The starting design was a 66-residue minibinder directed at the DNA-binding domain of ModE from Hyphomicrobium. It laid a long helix across a largely helical face of the target and paired a strand with a target strand.

Target sequence: MAEQKPARKGAAKAAAKTAAKAHPAATAGGADKAPAPKRRRREHAFPRVRIRIGDEMVLGPGKVELLEAIGRTGSISAAGRELGMSYRRAWLLVDALNRMFPDLLVKASPGGSHGGGAKLTEYGMEVAAAYRRVEERARIAMQEEMARFNVRVDSD

Starting binder: MSLRKYLLKVAAKAALETIEELDDLINKKGESYDVVVEVTLSPPNYSDDDDFDDDDDSVVLRWRRR

Backbone model:
């Protein structure tokens, strides 16, 4: 019953704490930070946008990809598999995200046939979409400048 | 400033121009805080978002919310 979750504010903070006791704590976070394996998907680097607002909310492409995968699959476990992470890591990221923002981004979905049912909330969808617009703007601006410079700088 | 840093600064400024939508969703009215945007050319598979470093191939811009 580790996934007995309240739906909204207030109680959600306590419920998130309760759900955490069903999973190992963040011991791996400190030990794994330095030489995290990098899985490059391209021959050249992409612009990676990370955004911190105040001291609490940090968004980057990895967390937003997880939110989007949960929205597509309805399952933290399935979303983790799409992204090459364990269920435990995906769950811990969801828990951290839900504690960072003023409302739940992901909540338990009743009737999940295999215990991993989850739903990206309307608020979670809005957060992910807003991040993607920020990312897209940055990517386009950089790409336009690179095209101009590639014509002149990349002369070999 | 290098060409790479210049391009990252262009990207970071563009990100800041659209940041208000995300900031409004957080609804932290009445607080004065910074918005920190980091743009880097690091590989996309690194998923640790907790530390902001601006000394590799990255640019970090800080903006104070009005």
């Amino acid at each position: 019953m580790a996934e007995q979750k309240p739906a909204r504010k207030g109680a959600a903070k306590a419920a998130a704490k309760t759900a955490a006791k069903a999973h190992p704590a963040a011991t791996a976070g400190g030990a794994d930070k330095a030489p995290a394996p990098k899985r490059r998907r391209r021959e050249h680097a992409f612009p990676r946008v990370r955004i911190r607002i105040g001291d609490e909310m940090v968004l980057g492409p990895g967390k937003v990809e997880l939110l989007e995968a949960i929205g597509r699959t309805g399952s933290i476990s399935a979303a983790g598999r799409e992204l090459g992470m364990s269920y435990r890591r995906a769950w811990l990221l969801v828990d951290a995200l839900n504690r960072m923002f003023p409302d739940l981004l992901v909540k338990a979905s009743p009737g999940g046939s295999h215990g991993g049912g989850a739903k990206l909330t309307e608020y979670g969808m809005e957060v992910a979409a807003a991040y993607r617009r920020v990312e897209e703007r940055a990517r386009i601006a950089m790409q336009e400048e690179m095209a101009r410079f590639n014509v002149r700088v990349d002369s070999d | 400033m290098s060409l790479r840093k210049y391009l990252l600064k262009v990207a970071a400024k563009a990100a800041l121009e659209t940041i208000e939508e995300l900031d409004d969703l957080i609804n932290k009215k009445g607080e004065s805080y910074d918005v920190v945007v980091e743009v880097t050319l690091s590989p996309p598979n690194y998923s640790d978002d907790d530390d902001f470093d601006d000394d590799d191939d990255s640019v970090v811009l800080r903006w104070r919310r009005r």

On the binder helix, Leu7 and Ala11 met target Met142, Ile19 and Leu22 met target Ile51, and Leu25 lay against target Glu126 and Val127. Binder Val36, Glu38 and Thr40 formed backbone hydrogen bonds with target Arg52, Arg50 and Arg48, respectively, and an acidic binder loop followed alongside this basic surface. All structures, and the effect of every sequence change, were inferred by computation rather than measured.

In trial 1, our model estimated that Leu7Phe, Ala11Leu and Ala14Val together diminished binding relative to the starting design. All three enlarged helix residues made additional contact: Phe7 with target Phe149, Leu11 with target Pro47, and Val14 with target Arg137, Ala138 and Ala141. However, binder Ile19 lost target Val134, and binder Val39 lost target Pro47, suggesting that the extra bulk disturbed neighboring packing. The starting design remained the current lead.

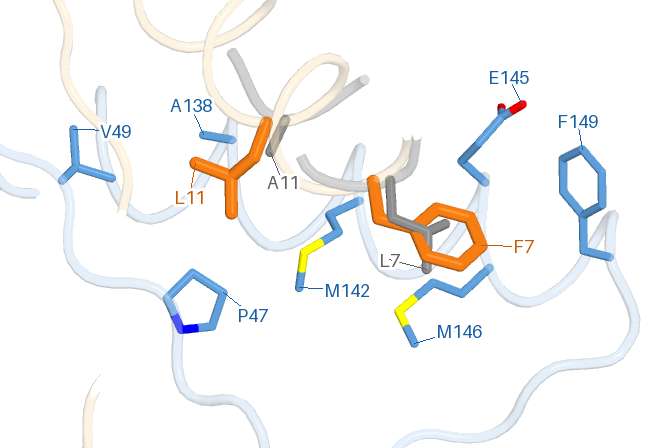
Leu7Phe and Ala11Leu near target Pro47, Met142 and Phe149, with old side chains gray, new ones orange and target residues blue. Dashes in these pictures mark polar contacts in a single prediction; the text goes by what most predictions agree on, which may be fewer bonds.

In trial 2, the Asp23Glu/Val37Asn/Phe52Ala mutant was predicted to bind much as the current lead did. Binder Phe52 had rested on target Arg50, Ile51, Arg52 and Val58, whereas alanine offered only a backbone hydrogen bond to target Arg50. The binder shifted and gained a backbone bond between its Glu38 and target Arg52, which may have compensated. The mutations were not kept.

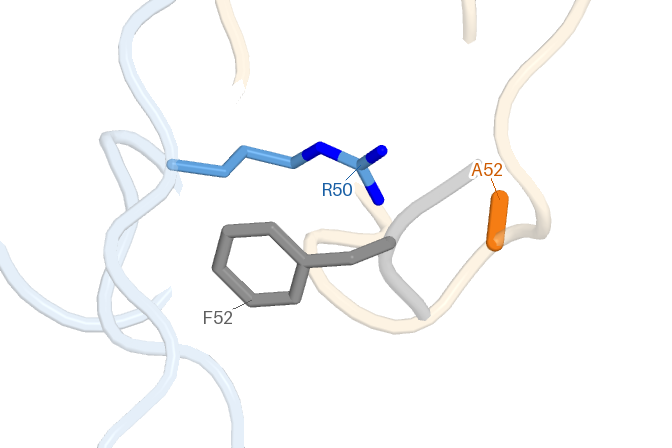
Phe52Ala beside target Arg50, with the old binder superimposed on the new pose.

In trial 3, there was reason to expect that Val35Asp, Pro44Ser and Asp49Leu made binding neither stronger nor weaker. Aspartate at strand position 35 gave up hydrophobic contact with target Ile53. In the binder loop, Leu49 traded a salt bridge to target Arg48 for packing against target Gly62 and Met85, while Ser44 grazed target Phe46. The pose shifted, and the current lead was retained.

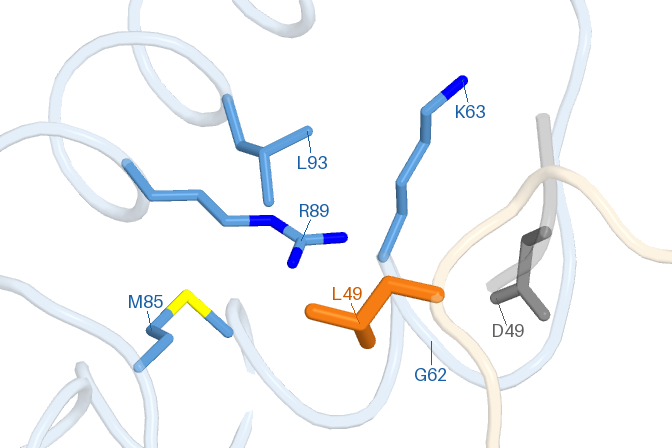
Asp49Leu near target Gly62 and Met85, with the old binder superimposed on the new pose.

In trial 4, our model estimated that Thr18Gln, Lys28Arg, Asn45Gln and Asp48Pro boosted binding. The longer glutamine extended helix position 18 from target Arg137 to target Arg133 and Val134 as well. Binder Pro48 exchanged backbone hydrogen bonds to target Arg48 and Arg50 for contact with target Leu83, while binder Arg28 and Gln45 made little or no contact. In the shifted pose, binder Ser42 added a backbone bond to target Phe46, plausibly lengthening the strand pairing. All four mutations were carried forward.

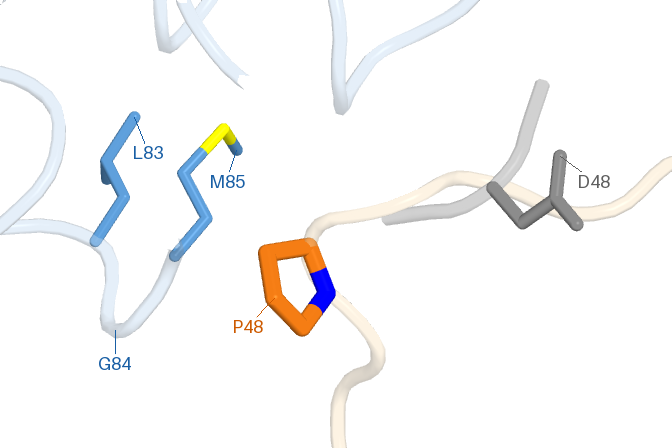
Asp48Pro near target Leu83, Gly84 and Met85, with the old binder superimposed on the new pose.

In trial 5, the Gln18Ala/Thr40Ser/Asp51Glu/Phe52Val mutant was expected to bind about as avidly as the current lead. Binder Ala18 lost target Arg133 but still touched target Val134 and Arg137, and binder Ser40 preserved the backbone pairing. Loop positions 51 and 52 kept only glancing contact with target Arg50, suggesting that their earlier interactions were dispensable. The set was not adopted.

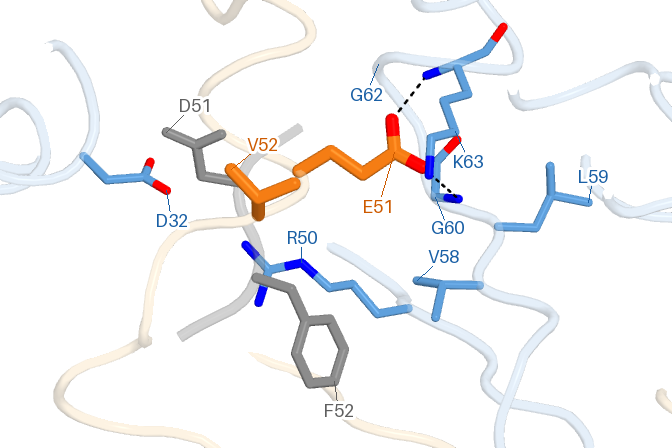
Asp51Glu and Phe52Val near target Arg50 and Val58, with the old binder superimposed on the new pose.

In trial 6, there was reason to expect that Ile26Val, Thr40Ser and Ser42Ala made binding stronger. At the end of the binder helix, Val26 kept target Ile53 and Phe101 and added target Met57. Binder Ser40 gained a hydrogen bond to target Arg48, and binder Ala42 packed against target Phe46 while retaining their backbone pairing. Smaller side chains may have allowed a closer fit, although no single mutation could be credited. This variant became the current lead.

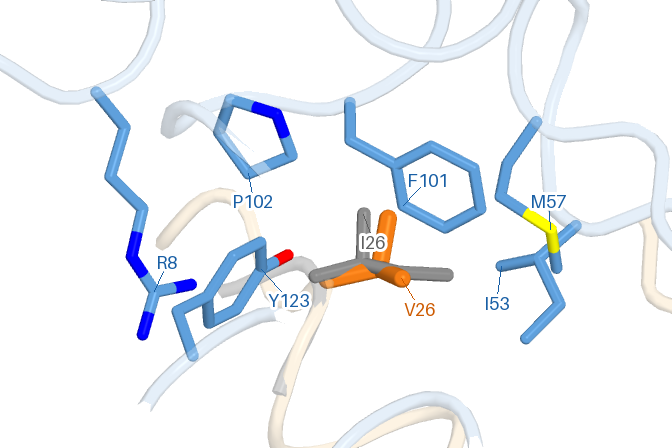
Ile26Val among target Ile53, Met57 and Phe101.

In trial 7, our model estimated that Ser40Tyr, Tyr46Met, Asp50Gln and Asp53Tyr left binding essentially unchanged. Binder Tyr40 replaced the serine's extra hydrogen bond to target Arg48 with packing. The three loop positions were left without stable contacts, which removed the salt bridge from binder Asp50 to target Arg48. These loop interactions apparently mattered little here. The current lead stood.

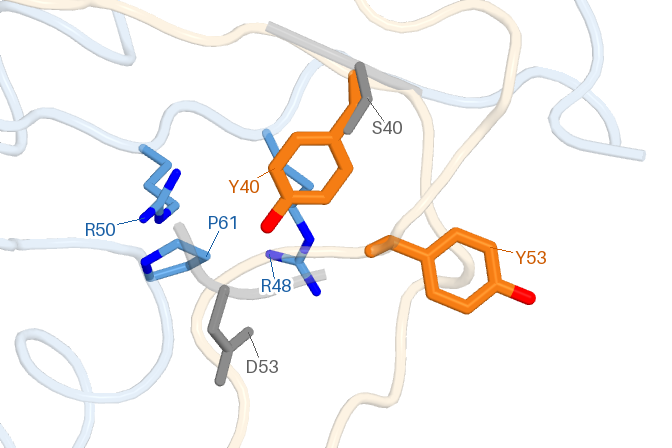
Ser40Tyr and Asp53Tyr near target Arg48 and Arg50.

In trial 8, the Leu7Ala/Ala15Arg/Glu17Leu/Leu25His mutant was predicted to bind far less avidly than the current lead. It could not be placed reliably on the target, so only the old contacts were informative. Binder Leu7 had covered target Met142 and Met146, Glu17 had paired with target Arg137, and Leu25 had lain on target Tyr123, Glu126 and Val127. Losing these helix interactions, or placing arginine near target Val134, could each have been costly. The mutant was discarded.

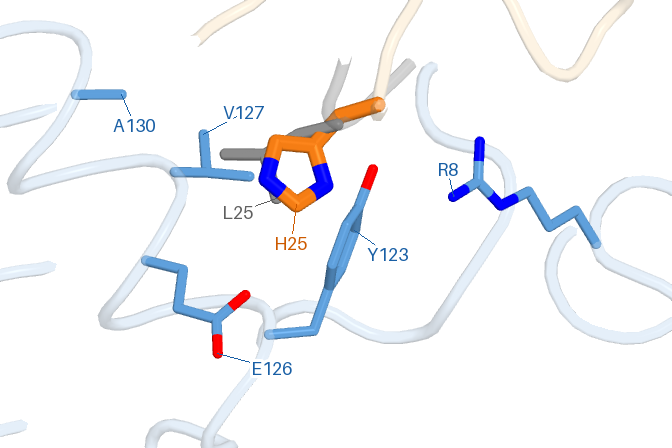
Leu25His near target Tyr123, Glu126 and Val127, with the variant superimposed on the earlier pose.

In trial 9, there was reason to expect that Asp34Pro, Glu38Ile and Asp51Asn made little difference to binding. Binder Pro34 and Ile38 kept their backbone bonds to target Gly54 and Arg50, respectively. The salt bridge from position 38 to that arginine disappeared, as did the hydrogen bond from position 51, suggesting that the strand pairing did not depend on charge. None of the mutations was kept.

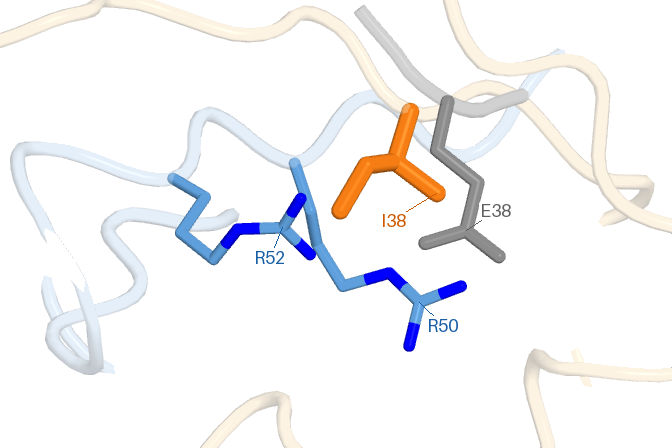
Glu38Ile beside target Arg50 and Arg52.

In trial 10, our model estimated that Glu21Arg, Leu25Asn, Asp50Glu and Asp51Glu greatly diminished binding. Both loop glutamates preserved the aspartates' contacts. On the binder helix, however, Arg21 lost the salt bridge to target Arg133, Asn25 made no stable contact, and the neighboring Leu22 came away from target Ile51, Ile53 and Leu59. Charge repulsion and lost hydrophobic surface probably loosened this end of the helix. The set was rejected.

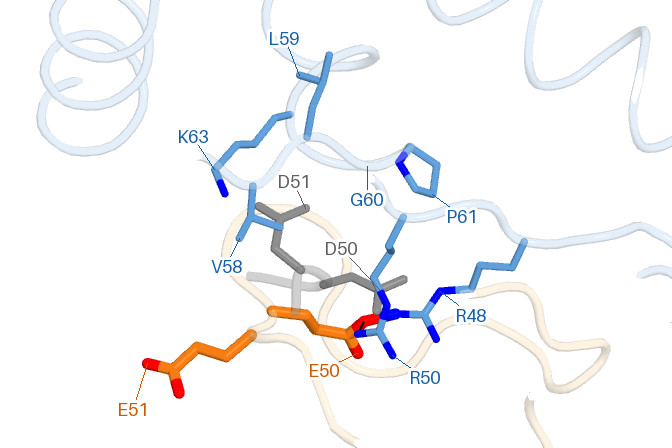
Asp50Glu and Asp51Glu near target Arg48, Arg50 and Lys63.

In trial 11, the Glu31Arg/Ser32Gly/Val35Leu/Ser47Pro mutant was expected to bind more avidly than the current lead. Where glutamate had made no lasting contact, binder Arg31 hydrogen-bonded to the backbone of target Met100 and lay against target Phe101 and Pro102. On the binder strand, the longer Leu35 reached target Ile51 as well as Ile53. Binder positions 32 and 47 gained no contacts, though they may have altered loop shape. All four mutations entered the current lead.

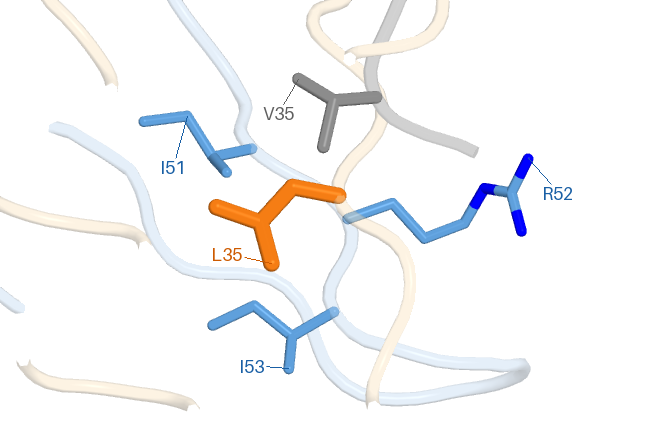
Val35Leu beside target Ile51, Arg52 and Ile53.

In trial 12, there was reason to expect that Ala14Ile, Val37Thr and Tyr46Phe made binding weaker. Binder Ile14 added target Ala138 and Ala141, but the nearby salt bridge from binder Glu17 to target Arg137 was lost, again suggesting crowding at position 14. Binder loop residue 46, now lacking its hydroxyl, left target Phe46 and Pro61, while strand position 37 remained peripheral. The mutations were dropped.

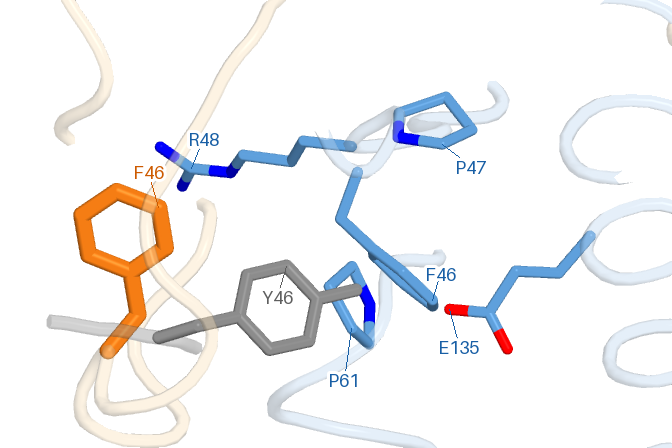
Binder Tyr46Phe near target Phe46, Pro61 and Glu135.

In trial 13, our model estimated that Ala15Phe, Leu25Lys and Ser40Trp reduced binding. Binder Phe15 pressed on target Val134 and Ala138, Lys25 kept the leucine's contacts and added a salt bridge to target Glu126, and Trp40 spread over target Arg48 to Arg50. These gains did not explain the result, although binder Ala14 and Glu17 both lost target Arg137, perhaps because the helix was nudged aside. The current lead was unchanged.

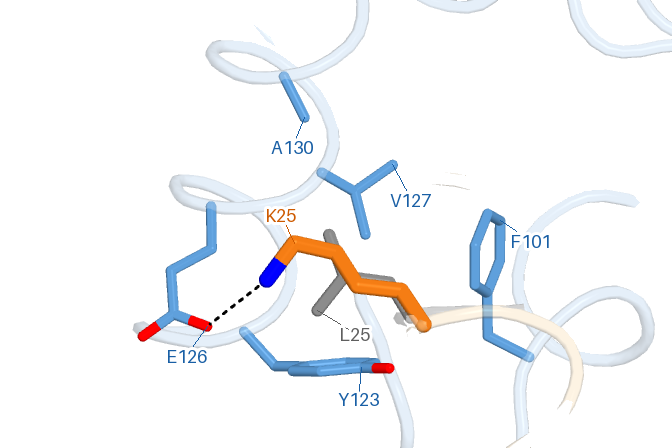
Leu25Lys among target Phe101, Tyr123, Glu126 and Val127.

In trial 14, the Leu3Glu/Glu38Val/Phe52Val mutant was predicted to bind more avidly than the current lead. Helix position 3 lost target Phe149, and loop position 52 kept its backbone bond to target Arg48. Binder Val38 surrendered salt bridges to target Arg50 and Arg52 but stayed paired with and packed against the former. The contacts offered no clear explanation, though valine's preference for strands may have helped. The three mutations were carried forward.

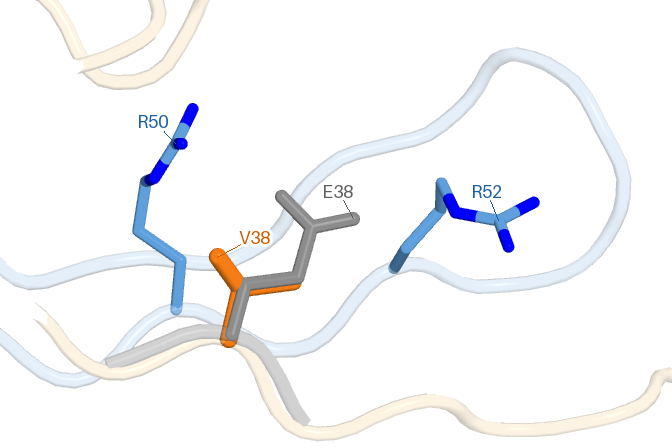
Glu38Val beside target Arg50 and Arg52.

In trial 15, there was reason to expect that Tyr33Arg, Val36Lys, Val38Ile and Tyr46Pro weakened binding. Binder Arg33 lost target Met57, Lys36 kept only its backbone bond to target Arg52, and Ile38 matched the valine's contacts. Proline abolished the packing of binder Tyr46 and its hydrogen bond to target Glu135, and the adjacent binder Pro47 left target Pro61 and Gly62. Losses on both sides of the strand plausibly added up. The variant was set aside.

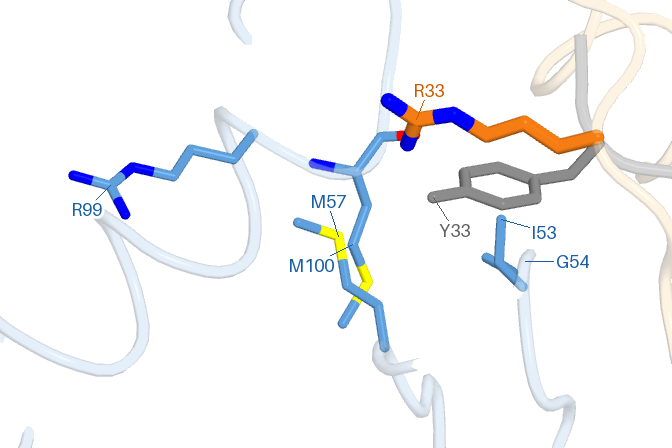
Tyr33Arg near target Ile53, Gly54 and Met57.

In trial 16, our model estimated that Arg31Thr, Asp34Pro and Pro47Gly diminished binding. Binder Thr31 no longer reached target Met100, Phe101 or Pro102, and binder Gly47 lost the proline's contacts with target Pro61, Gly62 and Glu65. Because Asp34Pro kept its backbone bond and had been tolerated in trial 9, the other two loop mutations seemed the likelier causes. None was retained.

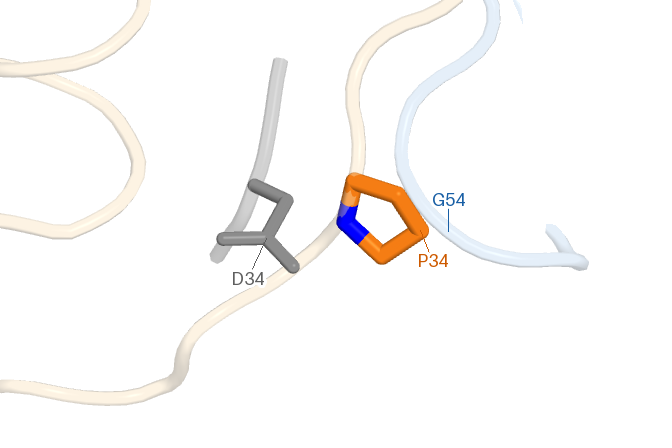
Asp34Pro beside target Gly54.

The best design overall came from trial 14. It had a confidently modelled interface and was predicted to bind far better than the starting design, combining the mutations of trials 4, 6, 11 and 14.

Final binder: MSERKYLLKVAAKAALEQIEELDDLVNRKGRGYDLVVVVSLAPPQYPPDDDVDDDDDSVVLRWRRR

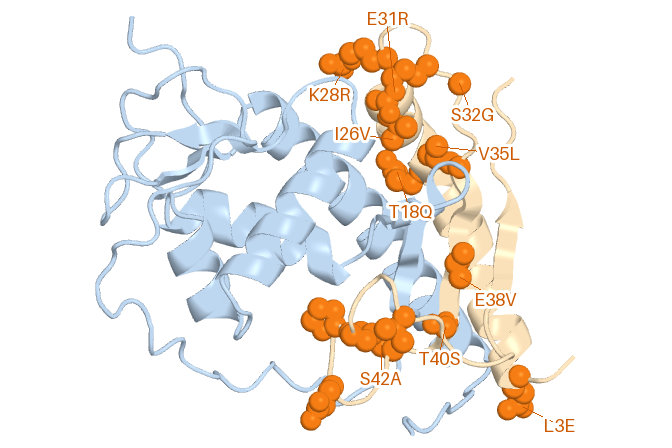
The final complex, with the target pale blue, the binder pale orange and side chains that differ from the start as orange spheres.

Taken together, the predictions favored a binder helix with aliphatic side chains at positions 7, 19, 22, 25 and 26, facing the target surface that ran from Met142 past Ile51 to Phe101. They also favored glutamates at binder positions 17 and 21, opposite target Arg137 and Arg133, and alanines at 11, 14 and 15. Every set that enlarged those alanines, replaced Leu25 with a polar or charged residue, or removed either glutamate was predicted to bind worse, even when it added contacts, although no mutation was tested alone.

Along the binder strand and its flanks, the predictions favored backbone pairing from position 34 to 42, with leucine at 35 against target Ile51 and Ile53, valines at 36 and 38, and small residues at 40 and 42. In the binder loops, they favored the long Arg31 reaching target Met100, tyrosines at 33 and 46, and proline at 47 against target Pro61, whereas individual acidic residues at positions 48 to 53 appeared replaceable.